Sequence edits to a nanobody against a DUF4326 protein

The target was a DUF4326 domain-containing protein from Cyanophyceae.

Target sequence: MLKVVNGKRSGFIGKDVIYIGRANRYHCLSESVLRNQFVIGSDGNRDEVIEKYRRWLWLQVKAGLNGQNHQVFQEIVIISQLVKASAEIKLACYCVPEKCHGDVIKRCIEWMIESGI

Starting nanobody, numbered sequentially along the chain: EVQLVESGGGVVQPGGSLRLSCAASGFTISTGISYWYRQAAGIERELIARIDAGGTTTYVDSVKGRFTISRDNSENTMYLQMNSLRAEDTGLYYCAKILIGDEPFTSRKIWGQGTLVTVSS

Computed backbone of the complex, before any changes:
């Protein structure tokens, strides 16, 4: 089971918690390789930013599946393995209940597991 | 048109060996992930071996140490070397491939027709 959670409510740290946001000095959080690099405003509205992230992540995953193994693909594979081995993994961001790039990551991992990747 | 064609099945005694081939056409076998499945009579198809683009292999416990998945990129062909065969290895053997779509998080699975392996004394 994989879900997107608001880290301010559920926590940002734990063995079943994976932070997916930008660096945050207040919470002592290092930048995630899965952070949303697209900014609401300069890169579009929320829907447009999420769609840009969705297409970007897909390019990373396709490249990884074709042997170009980089940090983003490695992290996605690690998360998928944790989800297969564990009852629940939480992707921690700040956005919930609003939609965000965490929903894209969740869909990607679910697709990988359902497809047997 | 994309296609997978298995060959190399047959009848063998327990303890024997067979090498199955899976020839790919219409796409490149070396990209993405390739699989061997088997199906015994009355049982659902079972994943037994997989090889990814980087060459990393995994196996189900029942075949570990006896079966080896490999590929020859120049022949666009994947193989399953089966050693120390047992009666319970009898079944139809299928190769499979996931082809990655253009749209995010889409794919389709391509199956071969299967090749029959019978292990009997």
């Amino acid at each position: 089971m994989l879900k997107v959670v608001n880290g301010k409510r559920s926590g940002f740290i734990g063995k079943d918690v994976i932070y997916i946001g930008r660096a945050n000095r207040y919470h002592c959080l290092s930048e995630s390789v899965l952070r949303n690099q697209f900014v609401i405003g300069s890169d579009g509205n929320r829907d447009e930013v999420i769609e840009k992230y969705r297409r970007w992540l897909w390019l990373q995953v396709k490249a990884g599946l074709n042997g170009q193994n980089h940090q983003v693909f490695q992290e996605i594979v690690i998360i998928s393995q944790l989800v297969k081995a564990s009852a629940e993994i939480k992707l921690a961001c700040y956005c919930v209940p609003e939609k965000c790039h965490g929903d894209v990551i969740k869909r990607c991992i679910e697709w990988m597991i359902e497809s047997g990747i | 048109e994309v296609q997978l064609v298995e060959s190399g099945g047959g009848v063998v005694q327990p303890g024997g060996s067979l090498r199955l081939s899976c020839a790919a056409s219409g796409f490149t076998i070396s990209t993405g992930i390739s699989y061997w499945y088997r199906q015994a009579a009355g049982i659902e198809r079972e994943l037994i071996a997989r090889i990814d683009a980087g060459g990393t292999t995994t196996y189900v416990d029942s075949v570990k140490g006896r079966f080896t998945i490999s590929r020859d990129n120049s022949e666009n062909t994947m193989y399953l070397q089966m050693n120390s065969l047992r009666a319970e290895d009898t079944g139809l053997y299928y190769c499979a491939k996931i082809l990655i779509g253009d749209e995010p998080f889409t794919s389709r699975k391509i199956w071969g027709q299967g090749t029959l392996v019978t292990v009997s004394s």

All structures and binding outcomes described here were predicted by a model, and none was measured.

Variant 1. What I98Y+D102V+E103V+K109H did to predicted binding was weaken it greatly. In the starting design, which served as the parent sequence, I98 of CDR3 lay against target S115 and I117, and the D102 backbone hydrogen-bonded to target W58. The variant could not be placed reliably. Tyrosine may have been too bulky at 98, but no edit was isolated.

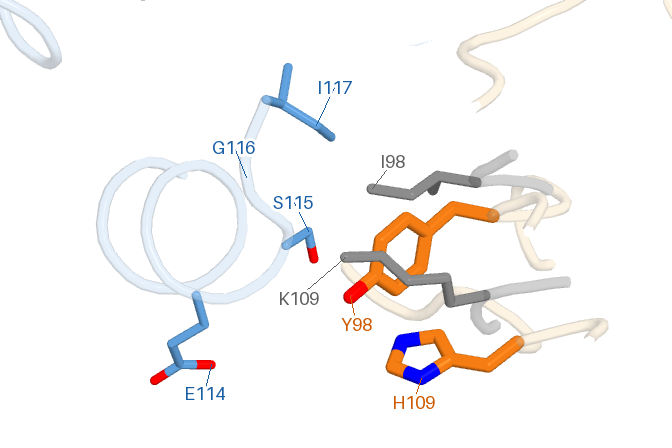
I98Y and K109H near target S115, G116 and I117, with old side chains gray, new ones orange and target residues blue. Dashes in these pictures mark polar contacts in a single prediction; the text goes by what most predictions agree on, which may be fewer bonds.

Variant 2. Should Y35R+P104Q be made, the model predicted, recognition of the target would deteriorate sharply. Binder R35 kept the tyrosine's hydrogen bond to the target G116 backbone, but Q104 lost the proline's packing on target R54 and W58. Nearby CDR3 contacts shifted too, suggesting that the rigid proline ring had helped shape the loop.

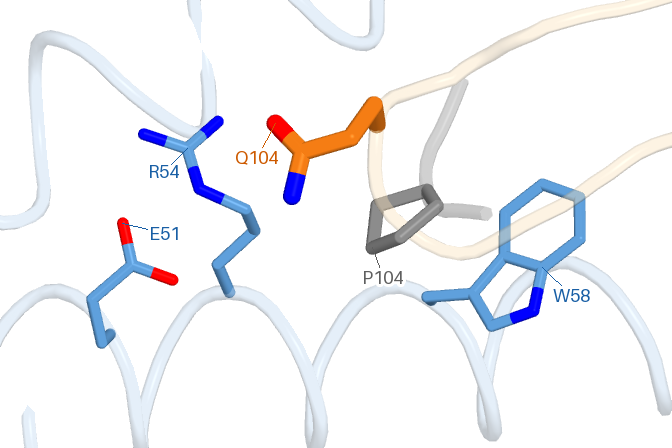
P104Q beside target E51, R54 and W58.

Variant 3. Versus the parent sequence, T31N+Y35F+R50K+F105S was predicted to be a far weaker binder. Binder F105 had nestled among target W58, V104, C108 and W111, whereas the small, polar serine made no lasting contact. New salt bridges to target K62 and R54 did not compensate. Emptying that hydrophobic site was the likeliest cause, although the other edits may have contributed.

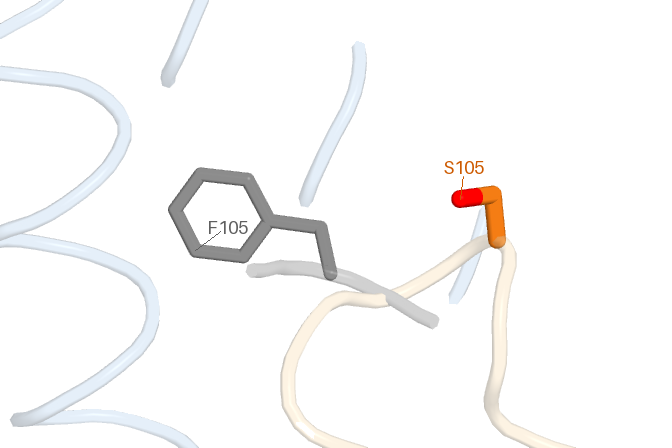
F105S, with the old binder laid onto the new pose and no target residue near enough to draw.

Variant 4. In the I100D variant, the modelled interaction with the target was severely weakened. Binder I100 had rested on target W58, K62, L65 and W111; aspartate reached only W58 and K62, and formed no salt bridge with the lysine. This single edit suggested that the site needed a hydrophobic side chain, since a carboxylate is costly to remove from water.

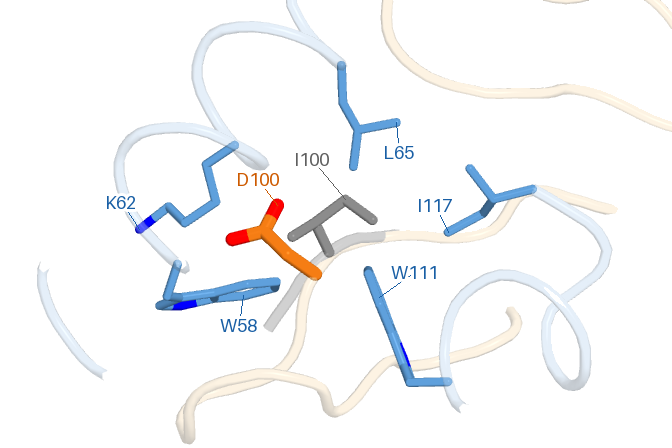
I100D among target W58, K62, L65 and W111.

Variant 5. As for P104F+F105I, the nanobody was predicted to bind much more loosely. Binder P104 had lain against target R54 and W58, with F105 in the adjoining hydrophobic site, and no dependable complex emerged without them. Both replacements were nonpolar, so shape apparently mattered as well as hydrophobicity.

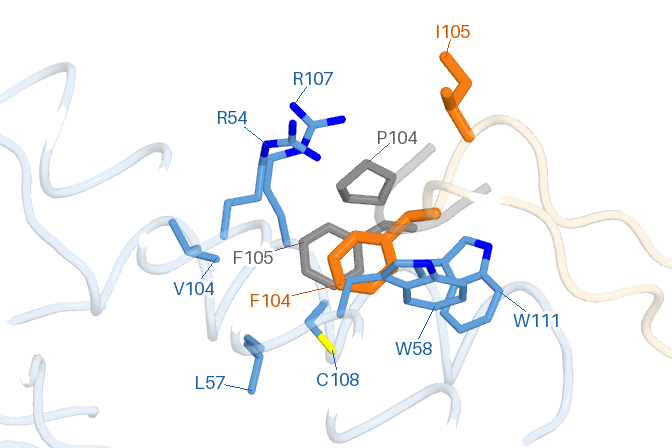
P104F and F105I near target R54, W58, V104 and W111.

Variant 6. What G32I+I100R+F105M+T106N did to computed binding was reduce it drastically. The parent sequence had a backbone hydrogen bond from G32 to target L65, and both I100 and F105 touched target W58 and W111. The variant's contacts were too uncertain to read. A charge at 100 was again a plausible culprit, though only one of several.

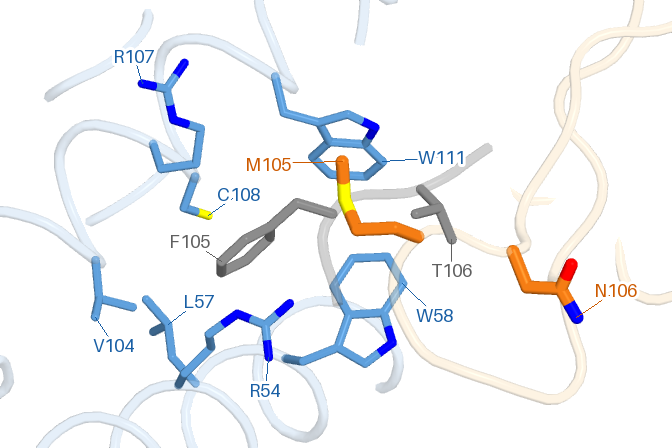
F105M and T106N, laid onto the earlier design's pose, near target W58, C108 and W111.

Variant 7. Should I29L be made, recognition of the target was expected to continue essentially unaltered. Neither isoleucine nor leucine at this CDR1 position stayed in contact with the target, which probably explained why the exchange mattered so little. The edit was not carried forward.

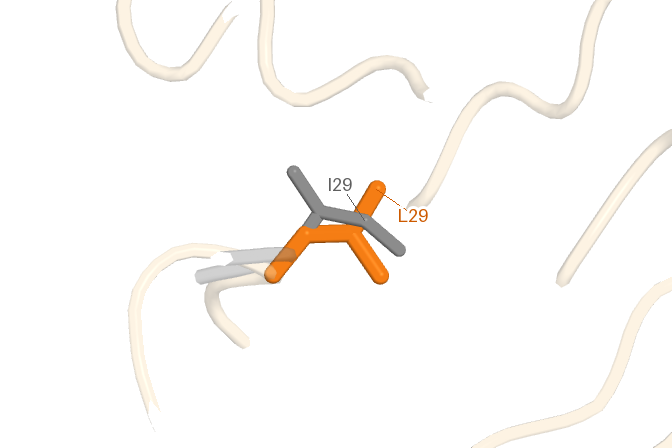
I29L, with no target residue near enough to draw.

Variant 8. Against the parent sequence, E103H+P104E+T106S+S107P was modelled as by far the weaker binder. Binder S107 had hydrogen-bonded to target W111 and S115, and P104 had packed against target R54 and W58. No trustworthy placement was found for the variant. Removing one proline and adding another may have distorted CDR3, besides costing the hydroxyl at 107.

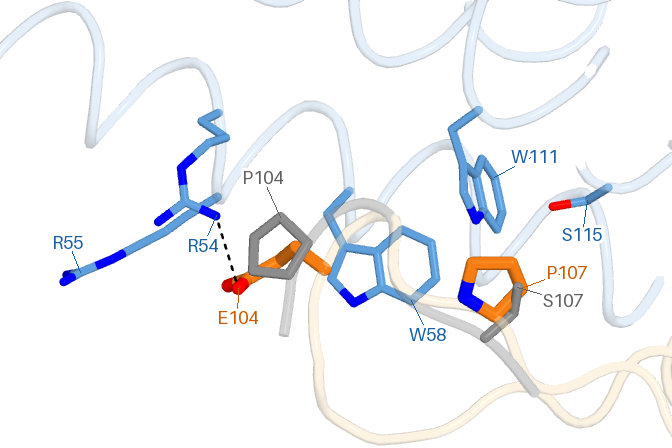
P104E and S107P near target R54, W58, W111 and S115.

Variant 9. In the R50H+T106N variant, the predicted interaction was roughly preserved. The shorter histidine lost the hydrogen bond from binder R50 to the target I117 backbone, while N106 only grazed the target, as threonine had. Salt bridges from binder D102 to target K62 and from binder E103 to target R54 appeared, perhaps offsetting the loss. The starting design remained the parent sequence.

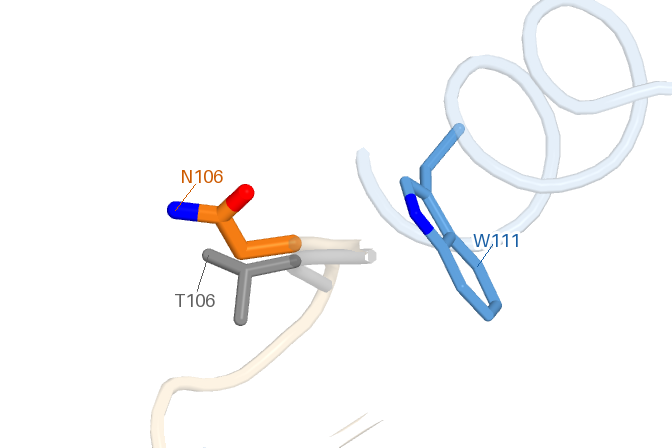
T106N beside target W111.

Variant 10. With I100L, the nanobody was predicted to bind more tightly. Leucine touched the same target residues as isoleucine (W58, K62, L65 and W111), and the neighbouring binder G101 gained a backbone hydrogen bond to target W58. Leucine branches farther from the backbone, which may have let the loop settle while keeping the site hydrophobic. This variant became the parent sequence.

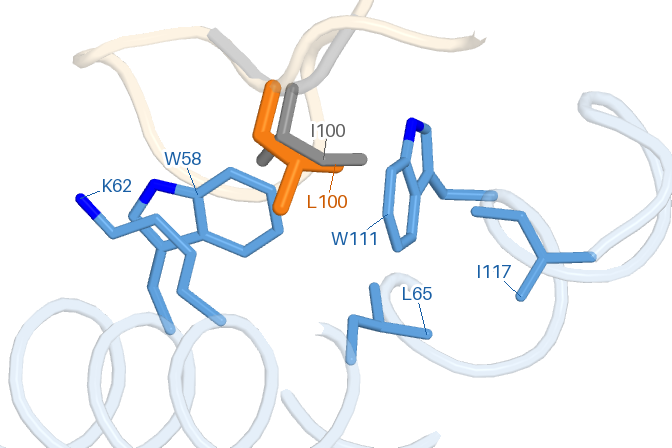
I100L among target W58, K62, L65 and W111.

Variant 11. What T28S+G32S+I33V+A53G did to modelled binding was strengthen it. Binder A53 had leaned on target N66, whereas G53 made a backbone-to-backbone hydrogen bond with target L65, a bond that position 32 gave up. Binder V33 kept target I117 but left L65, and S28 stayed clear of the interface. Losing the methyl group at 53 possibly let CDR2 approach more closely, though its share was not isolated. All four edits were carried forward.

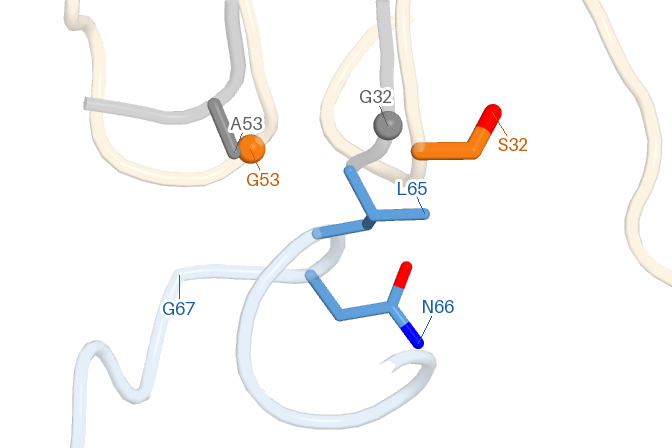
A53G and G32S beside target L65, N66 and G67.

Variant 12. Should I98L+G101F be made, the model indicated, recognition would improve. In the parent sequence, I98 packed only against target I117; L98 also reached target W111 and S115. Binder F101 kept the glycine's backbone hydrogen bond to target W58, and binder D102 gained a salt bridge with target K62. Broader packing by leucine was a reasonable explanation, although replacing a flexible glycine may also have steadied the loop. Both edits entered the parent sequence.

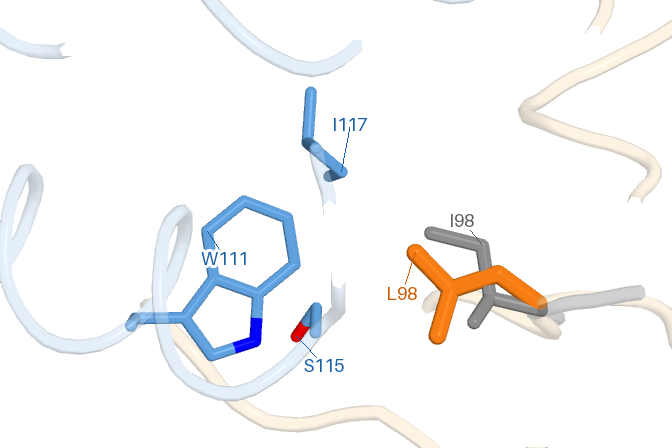
I98L against target W111, S115 and I117.

Variant 13. Versus the new parent sequence, Y35T+F101M was predicted to be the weaker binder. Binder Y35 had hydrogen-bonded to the target S115 backbone and rested on target G116, and threonine seemed too short to reach either. Binder M101 kept the backbone bond to target W58, but the salt bridge to target K62 disappeared. Either edit could have been responsible.

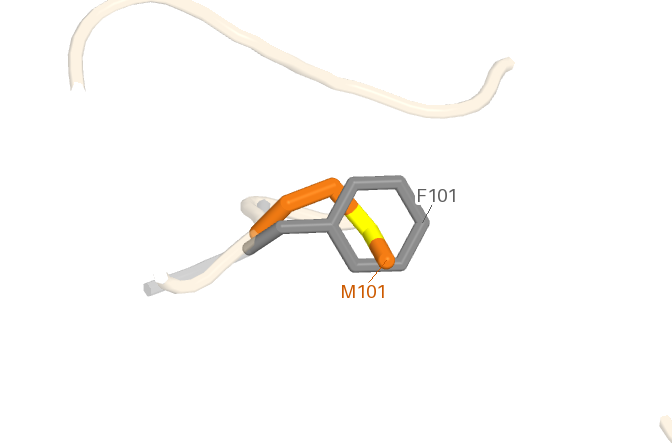
F101M, with no target residue near enough to draw.

Variant 14. In the D52L+G53M variant, the computed interaction was weakened. Binder D52 had only brushed target L65, and L52 found new packing on target F73. Binder M53 lay against target N66 but lost the glycine's backbone bond with target L65. The added nonpolar contact apparently counted for less than a close backbone approach.

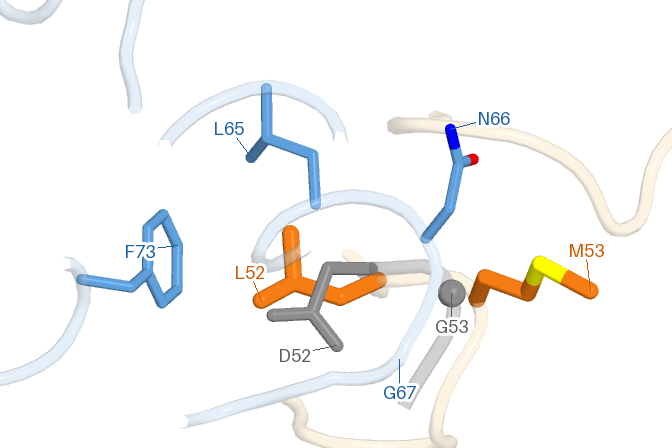
G53M and D52L near target L65, N66 and F73.

Variant 15. As for G54K+D102T+E103L+F105W, looser binding was predicted. Binder K54 packed against target G67, and the larger W105 reached target L57 but no longer target V104. Neutral T102 and L103 could not keep the parent sequence's salt bridges, from D102 to target K62 and from E103 to target R54 and R55. Lost charge pairing or a poorer ring fit could each have explained the decline.

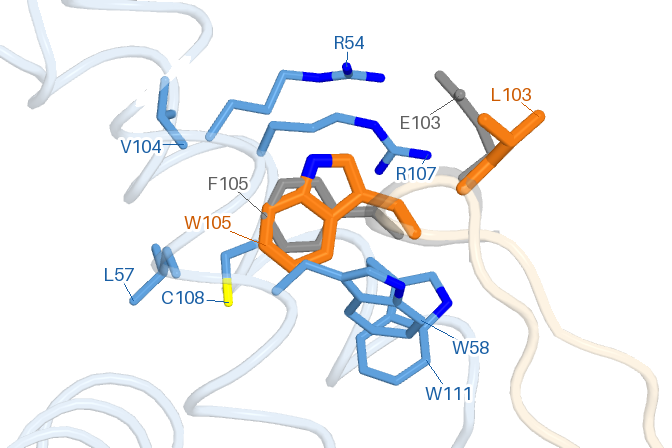
F105W and E103L near target R54, L57, W58 and V104.

Variant 16. What G53A+G54R+F101G+R108Y did to predicted binding was weaken it. Binder A53 exchanged the backbone bond with target L65 for packing on target N66. The new arginine at binder position 54 touched target G67 and N69, while position 108 stayed out of contact. Elsewhere, binder L98 slipped off target W111 and S115, and D102 lost its salt bridge, so the cost may have been spread over CDR2 and CDR3.

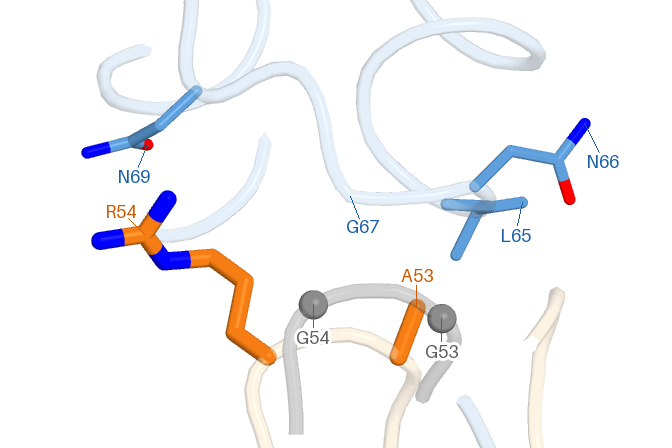
G53A and G54R near target L65, N66, G67 and N69.

Variant 17. Should only G53A+F101G be made, recognition was also expected to deteriorate. Binder A53 again sat on target N66 without bonding to target L65, and G101 kept its backbone bond to target W58. Binder V33 lost target I117, L98 lost target W111, and D102 lost its salt bridge with target K62. These two reversions were therefore enough to do harm, although their separate effects remained unknown.

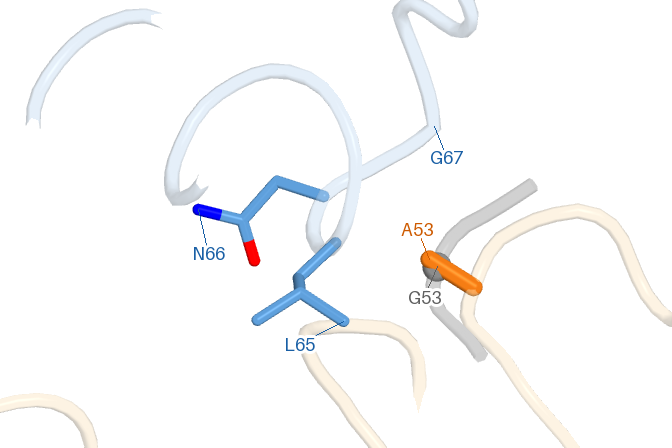
G53A beside target L65, N66 and G67.

Variant 18. Compared with the parent sequence, P104D was modelled as the weaker binder. Aspartate retained the proline's packing on target R54, R55 and W58 and formed a salt bridge with R54, but binder E103 lost its bridges to both arginines. The new acid seemed to compete with its neighbour, and the loop may also have missed the proline's rigidity.

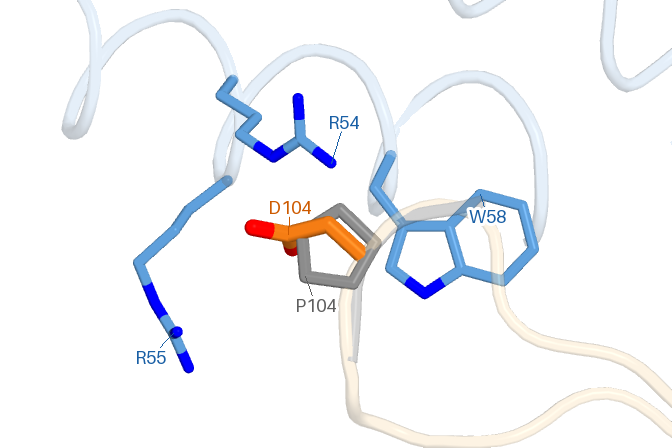
P104D beside target R54, R55 and W58.

Variant 19. In the L98I+L100I variant, the predicted interaction was weakened. Binder I98 kept target S115 but lost the leucine's contacts with target W111 and I117. Binder I100 touched the same residues as L100, so its contacts explained nothing of the decline. The result agreed with variants 10 and 12 in suggesting that leucine's shape suited this surface better.

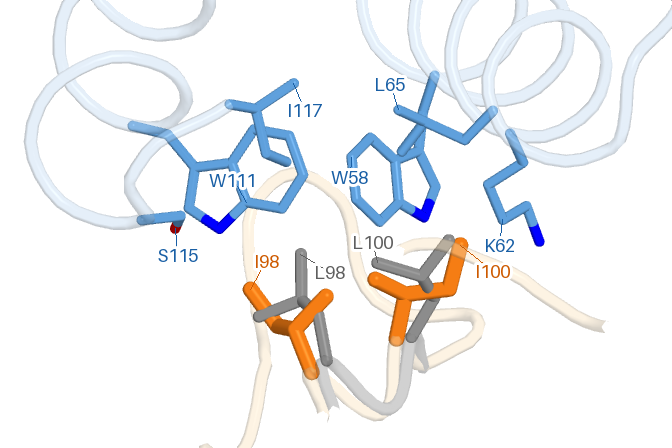
L100I and L98I near target W58, K62, W111, S115 and I117.

The best design overall was variant 12, which carried T28S+G32S+I33V+A53G+I98L+I100L+G101F. It was predicted to bind far better than the starting nanobody, and its interface was modelled with confidence.

Final sequence: EVQLVESGGGVVQPGGSLRLSCAASGFSISTSVSYWYRQAAGIERELIARIDGGGTTTYVDSVKGRFTISRDNSENTMYLQMNSLRAEDTGLYYCAKLLLFDEPFTSRKIWGQGTLVTVSS

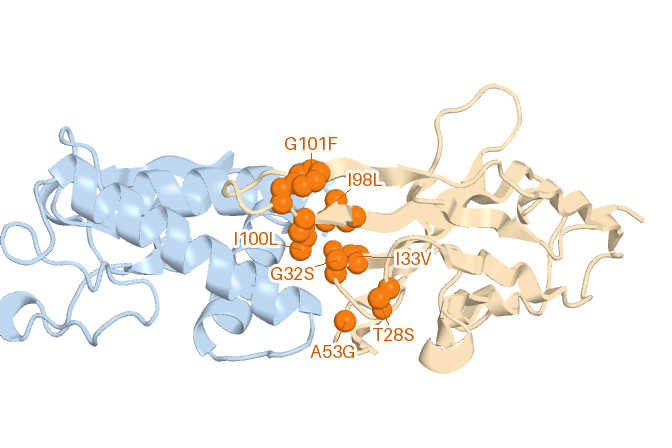
The whole final complex, with the target pale blue, the binder pale orange and side chains that differ from the start shown as orange spheres.

The predictions favored a CDR3 that fitted hydrophobic side chains around target W58 and W111: leucine at binder positions 98 and 100, proline at 104 and phenylalanine at 105, with S107 hydrogen-bonding to target W111. Single edits supported L100 and P104 directly, while the other preferences were inferred from combined edits. Beside this core, acidic binder residues at 102 and 103 paired with target K62, R54 and R55. Binder F101 bonded through its backbone, and the role of its ring remained unclear.

Outside CDR3, the predictions favored hydrogen bonds to the target's backbone, with glycine at binder position 53 approaching target L65 and tyrosine at 35 reaching target S115. Binder R50 also bonded to the target's C-terminal backbone, though histidine was tolerated there in the starting design. The edits to avoid, by these predictions, were a charge at 100, loss of P104 or F105, neutral residues at 102 and 103, a short side chain at 35 and added bulk at 53.